# Reading a nanobody's interface with TubR

The surface in question belongs to TubR, a DNA-binding transcriptional repressor from Bacillus. It takes in helical stretches near the start of the chain, the loop that follows them, and the C-terminal helix with its short tail. Aromatic rings and methionines lie here among charged side chains, and a 123-residue nanobody covers them.

Target sequence: MNRDHFYTLNIAEIAERIGNDDCAYQVLMAFINENGEAQMLNKTAVAEMIQLSKPTVFATVNSFYCAGYIDETRVGRSKIYTLSDLGVEIVECFKQKAMEMRNL

Starting nanobody: QLQLQESGPGLVKPSETLSLTCTVSGGSISSGVYLWSWIRQPPGKGLEWIGHILNGIQAYYNPSLENRVTISVDTSKNQFSLKLSSVTAADTAVYYCARADLLRIKPGGFDYRGQGTLVTVSS

In silico complex, binder last:
């Protein structure tokens, strides 16, 4: 067993932590549109999609940016967010598990 | 206490579309990592999984039905729906809506299920 195993969360462990936090999960999945594709959103758009308080949603978006789950891009005076490559892999963990559960 | 209630026509003509709605009360359809599922039981047979939808965005269907089935979510009404097109007598069954917890419930486990509604396909 190497030292990396003790100090590094893998993608599946990150997904589980996000899935156990209702606001975190809803913020992450806001970046997936009706077609299952990633989309770009500003903070206000994310908050409007979720029935939780704006301060809670904004704090979660900020923590996702700091964690590298979403990327920030400036468009004019606005900040727009998209799923990072890591964010996409976290979403794919949920999708893959949902596919594996198809014989319920 | 979460409750699931199926609603829709109990009689559908062959070749038409079977349409059912599951109304969720006592909890939000948007909250948590859940699979919102449709299952059915034809007379004298076992349960058959029709499909489920993850968070209203990604649906997964029984391959034998996937050409005819659509599951969708209406978060504003706290409902999810089943449409099954081109029905035949073989689609006569008791239809149930159900919820499974993606992170906690083992495969084949629903933590909540509706009482079921009989849909008969007949001329």
């Amino acid at each position: 067993m190497n030292r990396d195993h003790f100090y590094t969360l893998n993608i599946a462990e990150i997904a589980e932590r996000i899935g156990n936090d209702d606001c975190a999960y809803q913020v992450l999945m806001a970046f997936i549109n009706e077609n299952g594709e990633a989309q770009m959103l500003n903070k206000t758009a994310v908050a409007e999609m979720i029935q939780l308080s704006k301060p809670t949603v904004f704090a979660t978006v900020n923590s996702f940016y700091c964690a590298g789950y979403i990327d920030e891009t400036r468009v004019g005076r606005s900040k727009i967010y998209t799923l990072s490559d890591l964010g996409v892999e976290i979403v794919e963990c949920f999708k893959q598990k949902a596919m594996e559960m198809r014989n319920l | 206490q979460l409750q699931l209630q199926e609603s829709g026509p109990g009689l559908v003509k062959p070749s038409e579309t079977l349409s059912l709605t599951c109304t969720v009360s006592g909890g939000s359809i948007s909250s948590g990592v859940y699979l919102w599922s449709w299952i059915r039981q034809p007379p004298g047979k076992g349960l058959e999984w029709i499909g489920h939808i993850l968070n209203g965005i990604q649906a997964y269907y029984n391959p034998s039905l996937e050409n005819r089935v659509t599951i969708s979510v209406d978060t504003s009404k706290n409902q999810f729906s089943l449409k099954l097109s081109s029905v035949t007598a073989a689609d006569t069954a008791v239809y149930y809506c159900a919820r499974a917890d993606l992170l906690r419930i083992k495969p084949g486990g629903f933590d909540y299920r509706g009482q079921g509604t009989l849909v008969t396909v007949s001329s």

Every structure and every effect on binding described here comes from computation, not from experiment. Residues are numbered sequentially along each chain, without an antibody numbering scheme. Each candidate is made from the working design, the best so far, and replaces it only by outranking it.

## Around the C-terminal helix

True or false: the L35G/F110L candidate would outperform the starting design?

Result: False, it is predicted to bind far worse. The binder's Leu35, in CDR1, rests on target Ala98 and Met101, while Phe110, in CDR3, meets target Leu104. The candidate cannot be placed reliably on TubR. Lost nonpolar bulk is a plausible cause, though the two mutations cannot be judged separately.

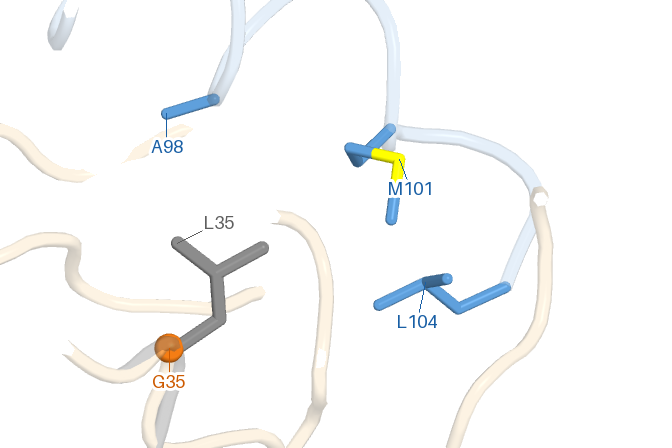
L35G, laid onto the earlier design's pose, with the old side chain gray, the new residue orange, and target Ala98, Met101 and Leu104 blue. Here and below, any dashes link polar atoms that lie close in one sampled model; the text goes by what most predictions agree on, which may be fewer bonds.

Does the H52V/Y61E candidate hold the target more tightly?

Result: Seemingly not; its predicted grip loosens greatly. In CDR2, His52 hydrogen-bonds to the backbone of target Ala98 and lies against Met101 and Arg102, whereas Tyr61 only grazes that arginine. No dependable binding arrangement emerges. His52 has more to lose, but this pair cannot assign the blame.

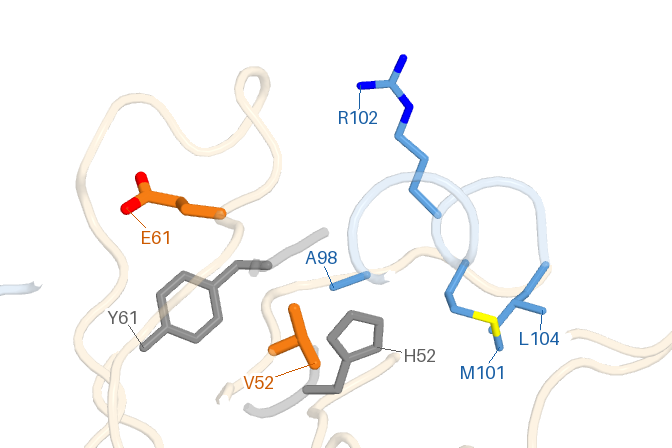
H52V/Y61E beside target Ala98, Met101, Arg102 and Leu104.

Does binding rise after L54D?

Result: No, predicted binding falls steeply. Leu54 of CDR2 nestles against target Phe94, Lys95 and Ala98, and with aspartate the binder's position becomes uncertain. Burying a carboxylate means stripping away its water, a cost the nearby lysine probably cannot repay.

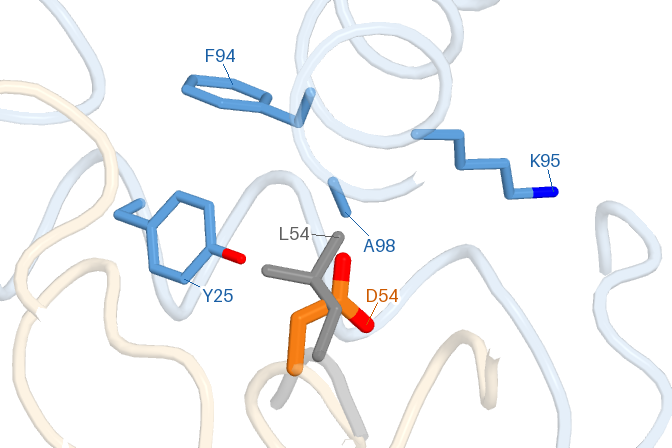
L54D, laid onto the earlier pose, with target Tyr25, Phe94, Lys95 and Ala98.

Would you say Y60Q/Y61D weakens or strengthens the grip?

Result: It weakens it, by prediction. Tyr60 of CDR2 hydrogen-bonds to the backbone of target Lys95 and spreads across Ala98, Met99 and Arg102; its neighbour Tyr61 hardly participates. Glutamine lacks that broad aromatic face, which may matter, but the new contacts are unresolved and the aspartate could contribute.

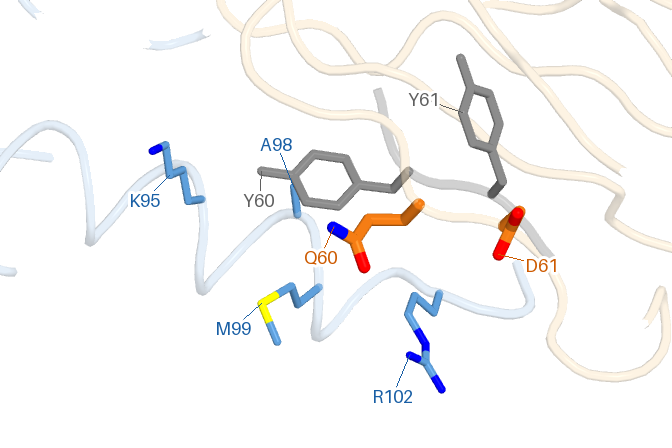
Y60Q/Y61D beside target Lys95, Ala98, Met99 and Arg102.

How would Y60W/L102K change the interaction?

Result: It is expected to weaken it severely. Tryptophan keeps an aromatic ring at binder position 60 but adds bulk and drops the hydroxyl. In CDR3, Leu102 leans on target Phe94 and Lys97, so lysine there could bring like charges together. Either might hurt, and no trustworthy model of the complex is available to decide.

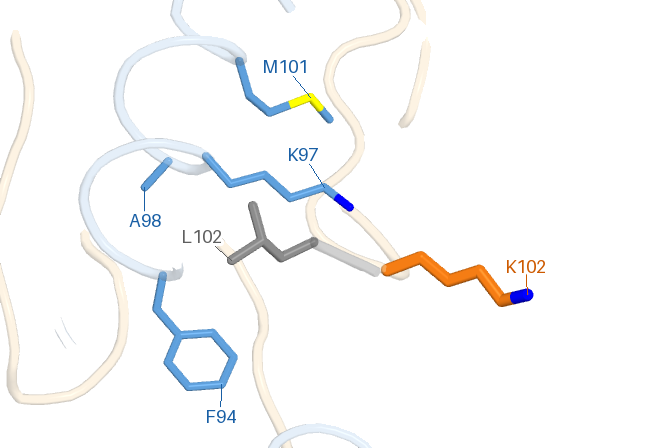
L102K, laid onto the earlier pose, with target Phe94, Lys97, Ala98 and Met101.

True or false: L54Q would outperform the working design?

Result: False, its computed binding is far poorer. Leucine's fit against target Phe94, Lys95 and Ala98 gives way to an uncertain placement. Since glutamine is neutral, charge alone seems not to explain the aspartate result; the site apparently prefers leucine's shape and nonpolar surface.

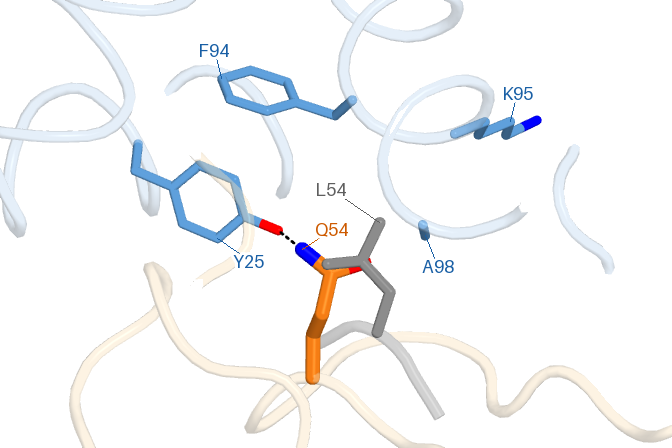
L54Q beside target Tyr25, Phe94, Lys95 and Ala98.

Does G32K/Y60E hold on more tightly?

Result: Seemingly not; the modelled hold is much looser. Gly32 of CDR1 hydrogen-bonds through its backbone to target Asp22, and Tyr60 lies by target Lys95 and Arg102. Both new charges look complementary on paper, yet no convincing complex forms. Perhaps charge pairing cannot replace glycine's compactness or tyrosine's ring.

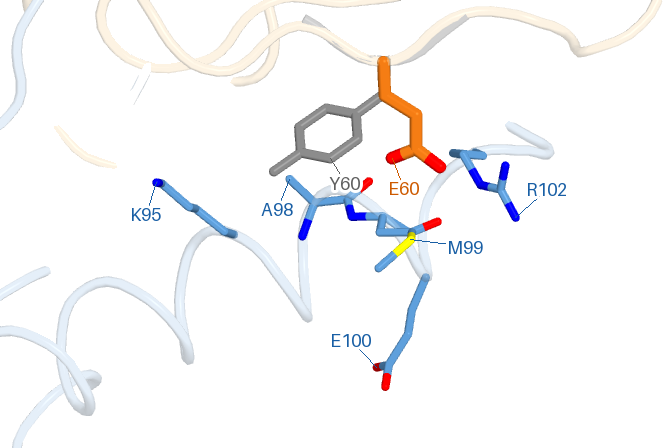
Y60E, laid onto the earlier pose, with target Lys95, Ala98, Met99, Glu100 and Arg102.

Can you tell whether binding rises after Y60R?

Result: It falls sharply in the prediction. Replacing Tyr60 alone is enough to leave the binder without a well-defined position. Arginine probably substitutes poorly for a ring lying over target Ala98 and Met99, and it brings positive charge near Lys95 and Arg102.

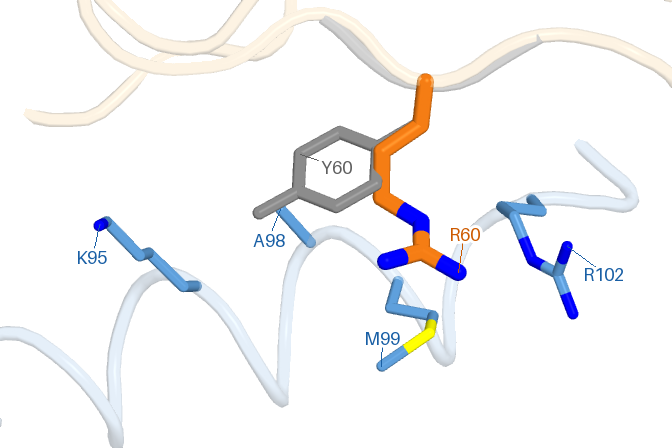
Y60R, laid onto the earlier pose, with target Lys95, Ala98, Met99 and Arg102.

## CDR2 opposite target Ala98

How would H52W change the interaction?

Result: It likely wouldn't; predicted binding is about the same. Tryptophan, which like histidine has a ring NH, preserves the hydrogen bond to the backbone of target Ala98 and the contacts with Met101 and Arg102. Binder Ile105 gains target Leu104, while binder Leu35 and Leu54 lose Met101 and Ala98, respectively. The working design keeps histidine.

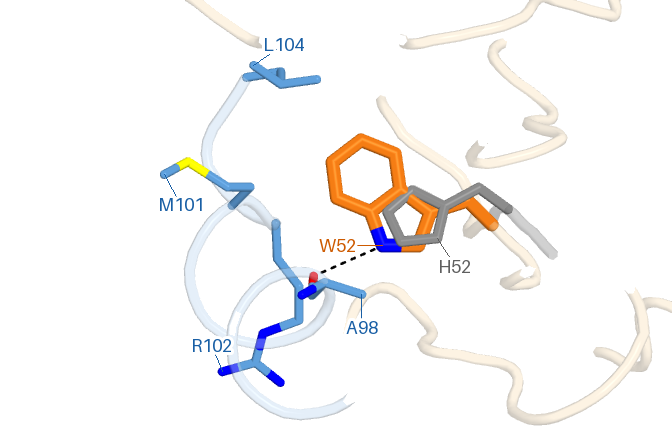
H52W beside target Ala98, Met101, Arg102 and Leu104.

True or false: H52F would outperform the working design?

Result: False, it is predicted to underperform. Phenylalanine touches target Ala98, Met101 and Arg102 but cannot supply the hydrogen bond, suggesting that a ring does only part of the job. Elsewhere, binder Leu54 loses Ala98, Tyr60 loses Arg102, and Leu102 loses its backbone bond to target Lys97.

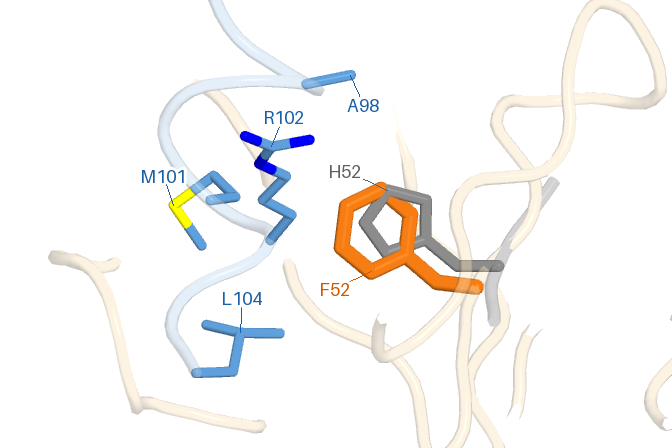
H52F beside target Ala98, Met101, Arg102 and Leu104.

Does H52V, on its own, tighten the hold?

Result: Seemingly not; the computed grip is far looser, and the binding geometry is unclear. Valine offers neither a donor for target Ala98 nor a ring for Met101 and Arg102. The series suggests that both matter, and this mutation needs no help from Y61E to cause a large drop.

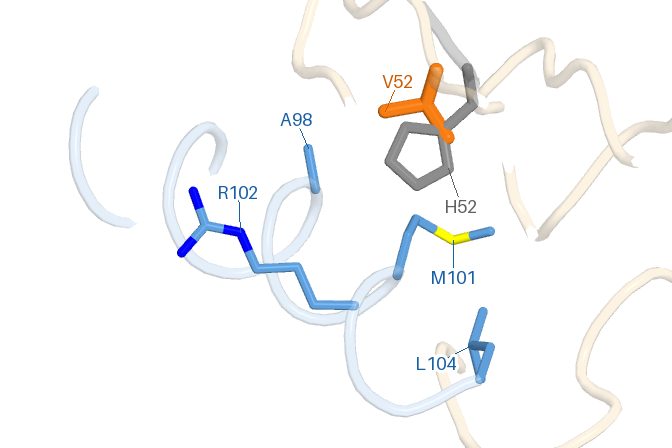
H52V beside target Ala98, Met101, Arg102 and Leu104.

## The patch around target Tyr25 and Phe94

Does binding rise after V33P?

Result: Yes, predicted binding rises greatly, and Pro33 enters the working design. This CDR1 proline meets target Gly19, Tyr25 and Phe94, just as valine does, and binder Leu102 even loses its backbone bond to target Lys97. The contacts therefore do not explain the gain. Possibly the loop sits more comfortably without valine's branched side chain.

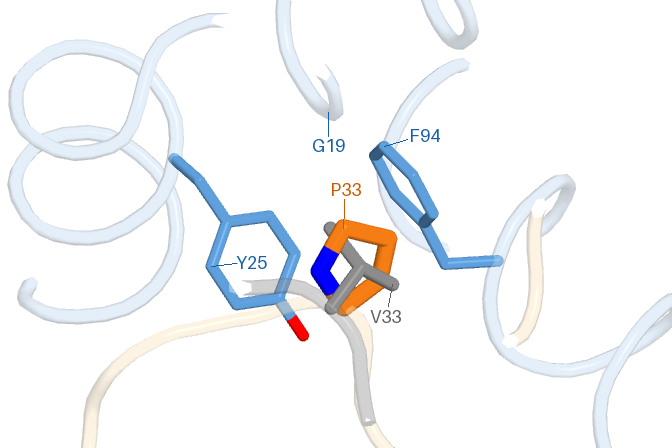
V33P beside target Gly19, Tyr25 and Phe94.

Does L54V/N55V weaken or strengthen the grip?

Result: It weakens the predicted grip severely. In the working design, Leu54 reaches target Phe94, Lys95 and Ala98, and Asn55 hydrogen-bonds to target Tyr25. The valines only skim the surface, presumably lacking leucine's reach and asparagine's amide. Binder Ile57 also shifts from target Ile32 to Phe94 and Lys95, and binder Ser31 loses its hydrogen bond to Asp22.

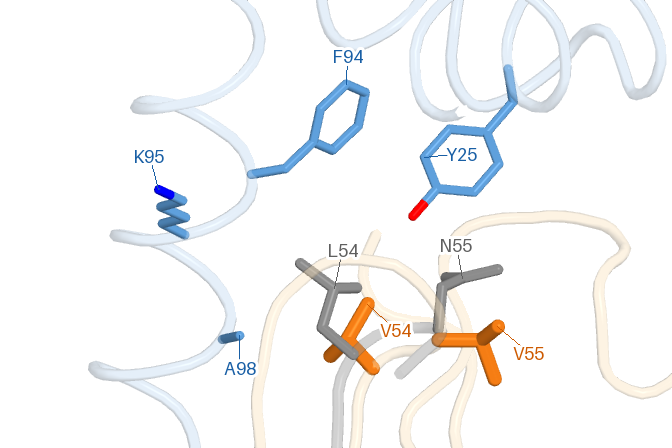
L54V/N55V beside target Tyr25, Phe94, Lys95 and Ala98.

How would L102W change the interaction?

Result: The modelled interaction becomes much weaker. Binder Leu102 contacts target Phe94, Lys97 and Ala98; tryptophan trades Ala98 for Met101. Farther away, binder Asn55 parts from target Tyr25, and framework Trp49 from target Asn103. The large ring may be nudging the whole binder out of register.

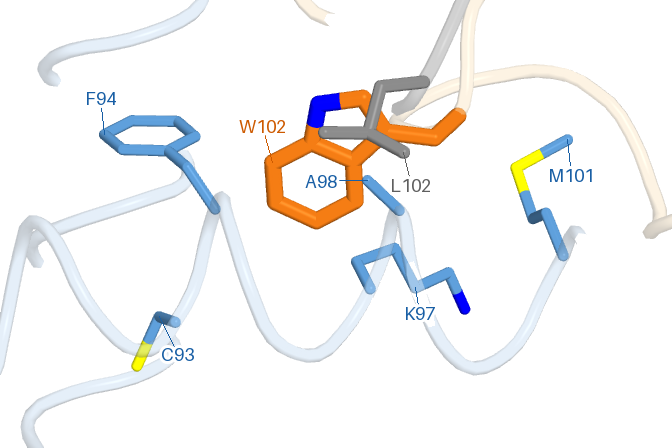
L102W beside target Cys93, Phe94, Lys97, Ala98 and Met101.

True or false: L54F would outperform the working design?

Result: False, it is predicted to fall far short. Phenylalanine retains leucine's partners and adds target Tyr25 and Met29, while binder Asn55 moves from Tyr25 to Met29, and Ile57 from Met29 to Glu34. Touching more need not mean fitting better: the ring may crowd a space suited to leucine.

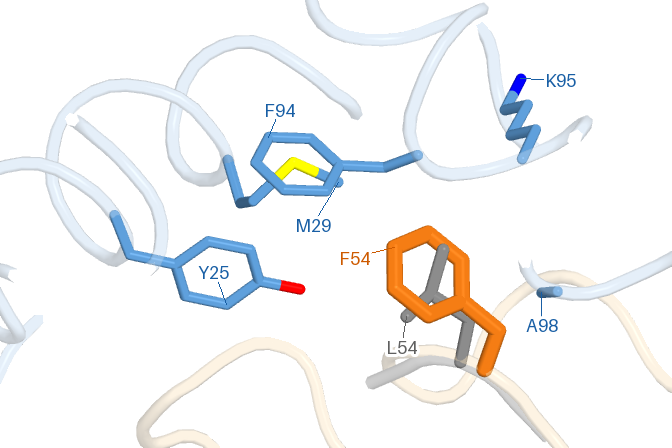
L54F beside target Tyr25, Met29, Phe94, Lys95 and Ala98.

Does P33A/R104H hold the target more tightly?

Result: Seemingly not; its predicted grip stays similar, and neither mutation is kept. Ala33 retains target Tyr25 but loses Gly19 and Phe94. In CDR3, His104 hydrogen-bonds to target Asn20 as arginine does, while binder Ser31 releases Asp22. Proline may thus be one of several compact options, unless histidine is masking a loss.

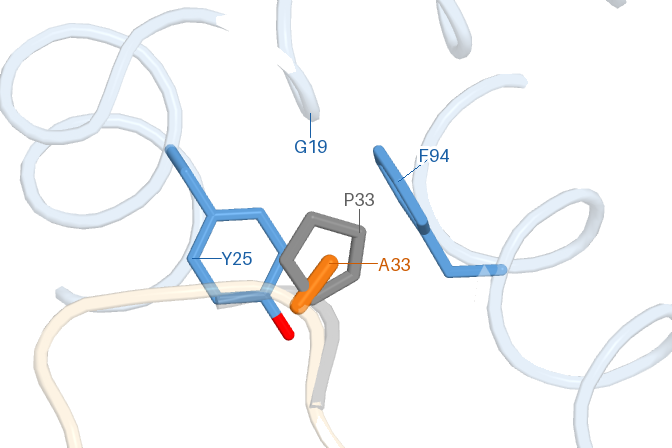
P33A beside target Gly19, Tyr25 and Phe94.

Does binding rise after L102P?

Result: No, computed binding stays about level, so leucine remains. Proline gives up target Phe94, Lys97 and Ala98 for Met101. Binder His52 gains target Arg102 and Pro63 gains target Leu104, though Ser31 loses its bond to Asp22. This position apparently accepts a smaller residue more readily than a larger one.

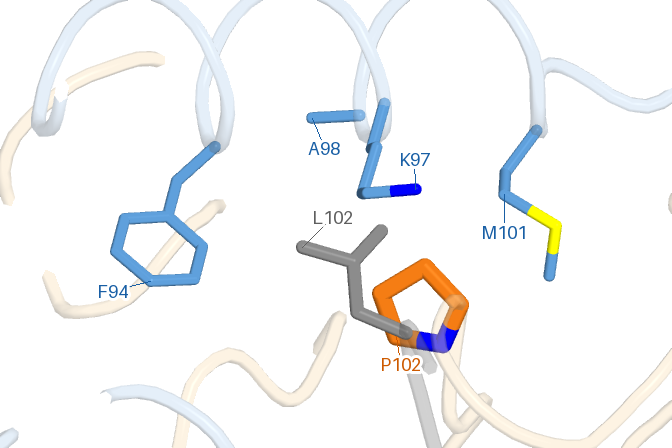
L102P beside target Phe94, Lys97, Ala98 and Met101.

## The target's loop and tail

Would you expect Q58F/F110Y to weaken or strengthen the grip?

Result: It strengthens the predicted grip, and both mutations join the working design. Gln58 of CDR2 has no consistent partner, whereas phenylalanine reaches target Met29, Ile32, Gly36 and Lys95. Tyr110 keeps the contact with target Leu104 and adds a hydrogen bond to its backbone. Other contacts shuffle, with binder Ser31 losing Asp22 and Leu54 losing Lys95. The added nonpolar surface, the new bond or both could account for the gain.

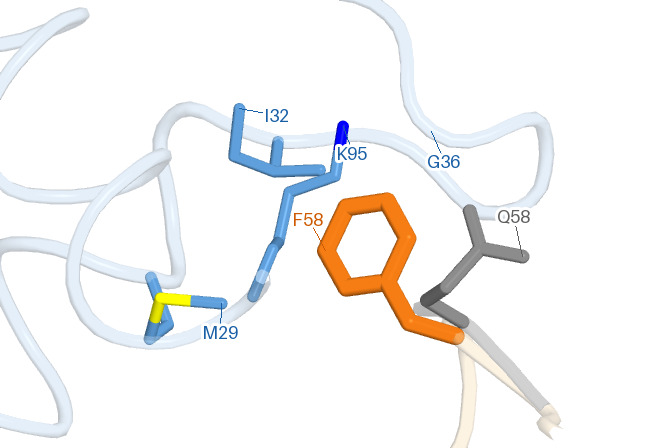
Q58F beside target Met29, Ile32, Gly36 and Lys95.

How would I105G change the interaction?

Result: It is predicted to strengthen it, and the glycine is kept. Ile105 of CDR3 presses on target Met101, which glycine merely brushes. In exchange, framework Trp49 and Pro63 reach target Leu104, and His52 meets target Arg102. Less bulk, or a more flexible loop, may let the target's tail settle closer.

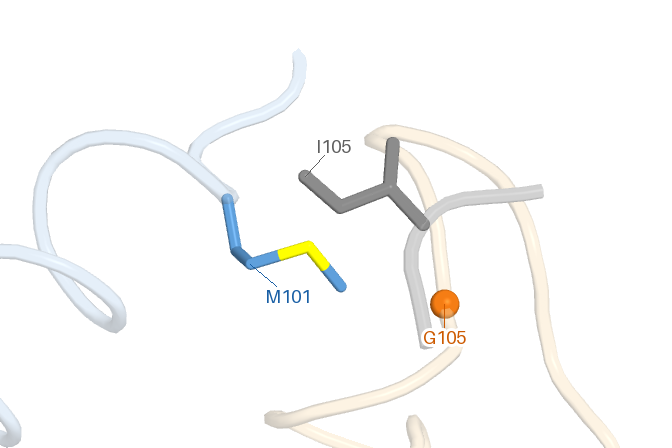
I105G beside target Met101.

## The whole interface

The best design overall carries V33P/Q58F/I105G/F110Y. Its interface is modelled with confidence, and it is predicted to bind far better than the start.

Final sequence: QLQLQESGPGLVKPSETLSLTCTVSGGSISSGPYLWSWIRQPPGKGLEWIGHILNGIFAYYNPSLENRVTISVDTSKNQFSLKLSSVTAADTAVYYCARADLLRGKPGGYDYRGQGTLVTVSS

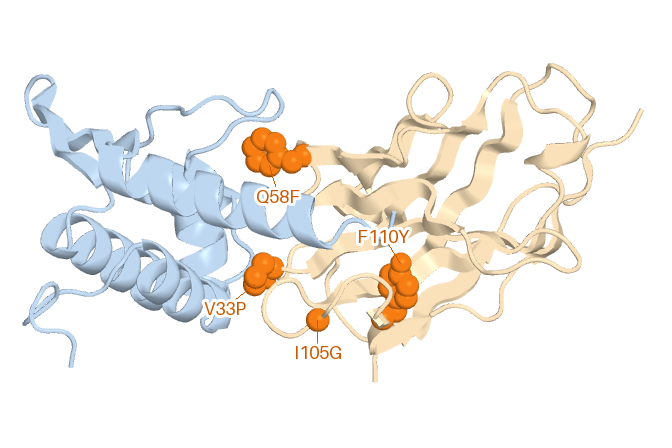
The whole final complex, with the target pale blue, the binder pale orange, and side chains that differ from the start as orange spheres.

So what does TubR want from a binder? Along its C-terminal helix, the predictions favor a CDR2 core of three residues: a ring able to donate a hydrogen bond at 52, leucine at 54, and tyrosine at 60. Binder Leu35 and an aromatic residue at 110 also look worth keeping, although they are only removed together.

Around that core, the predictions favor a compact residue such as proline over valine at binder position 33, glycine at 105, and the pairing of Phe58 at the target's loop with Tyr110 at its tail. They disfavor polar or oversized residues at 54, valine or phenylalanine at 52, tryptophan at 102, and trading the ring of Tyr60 for a charge.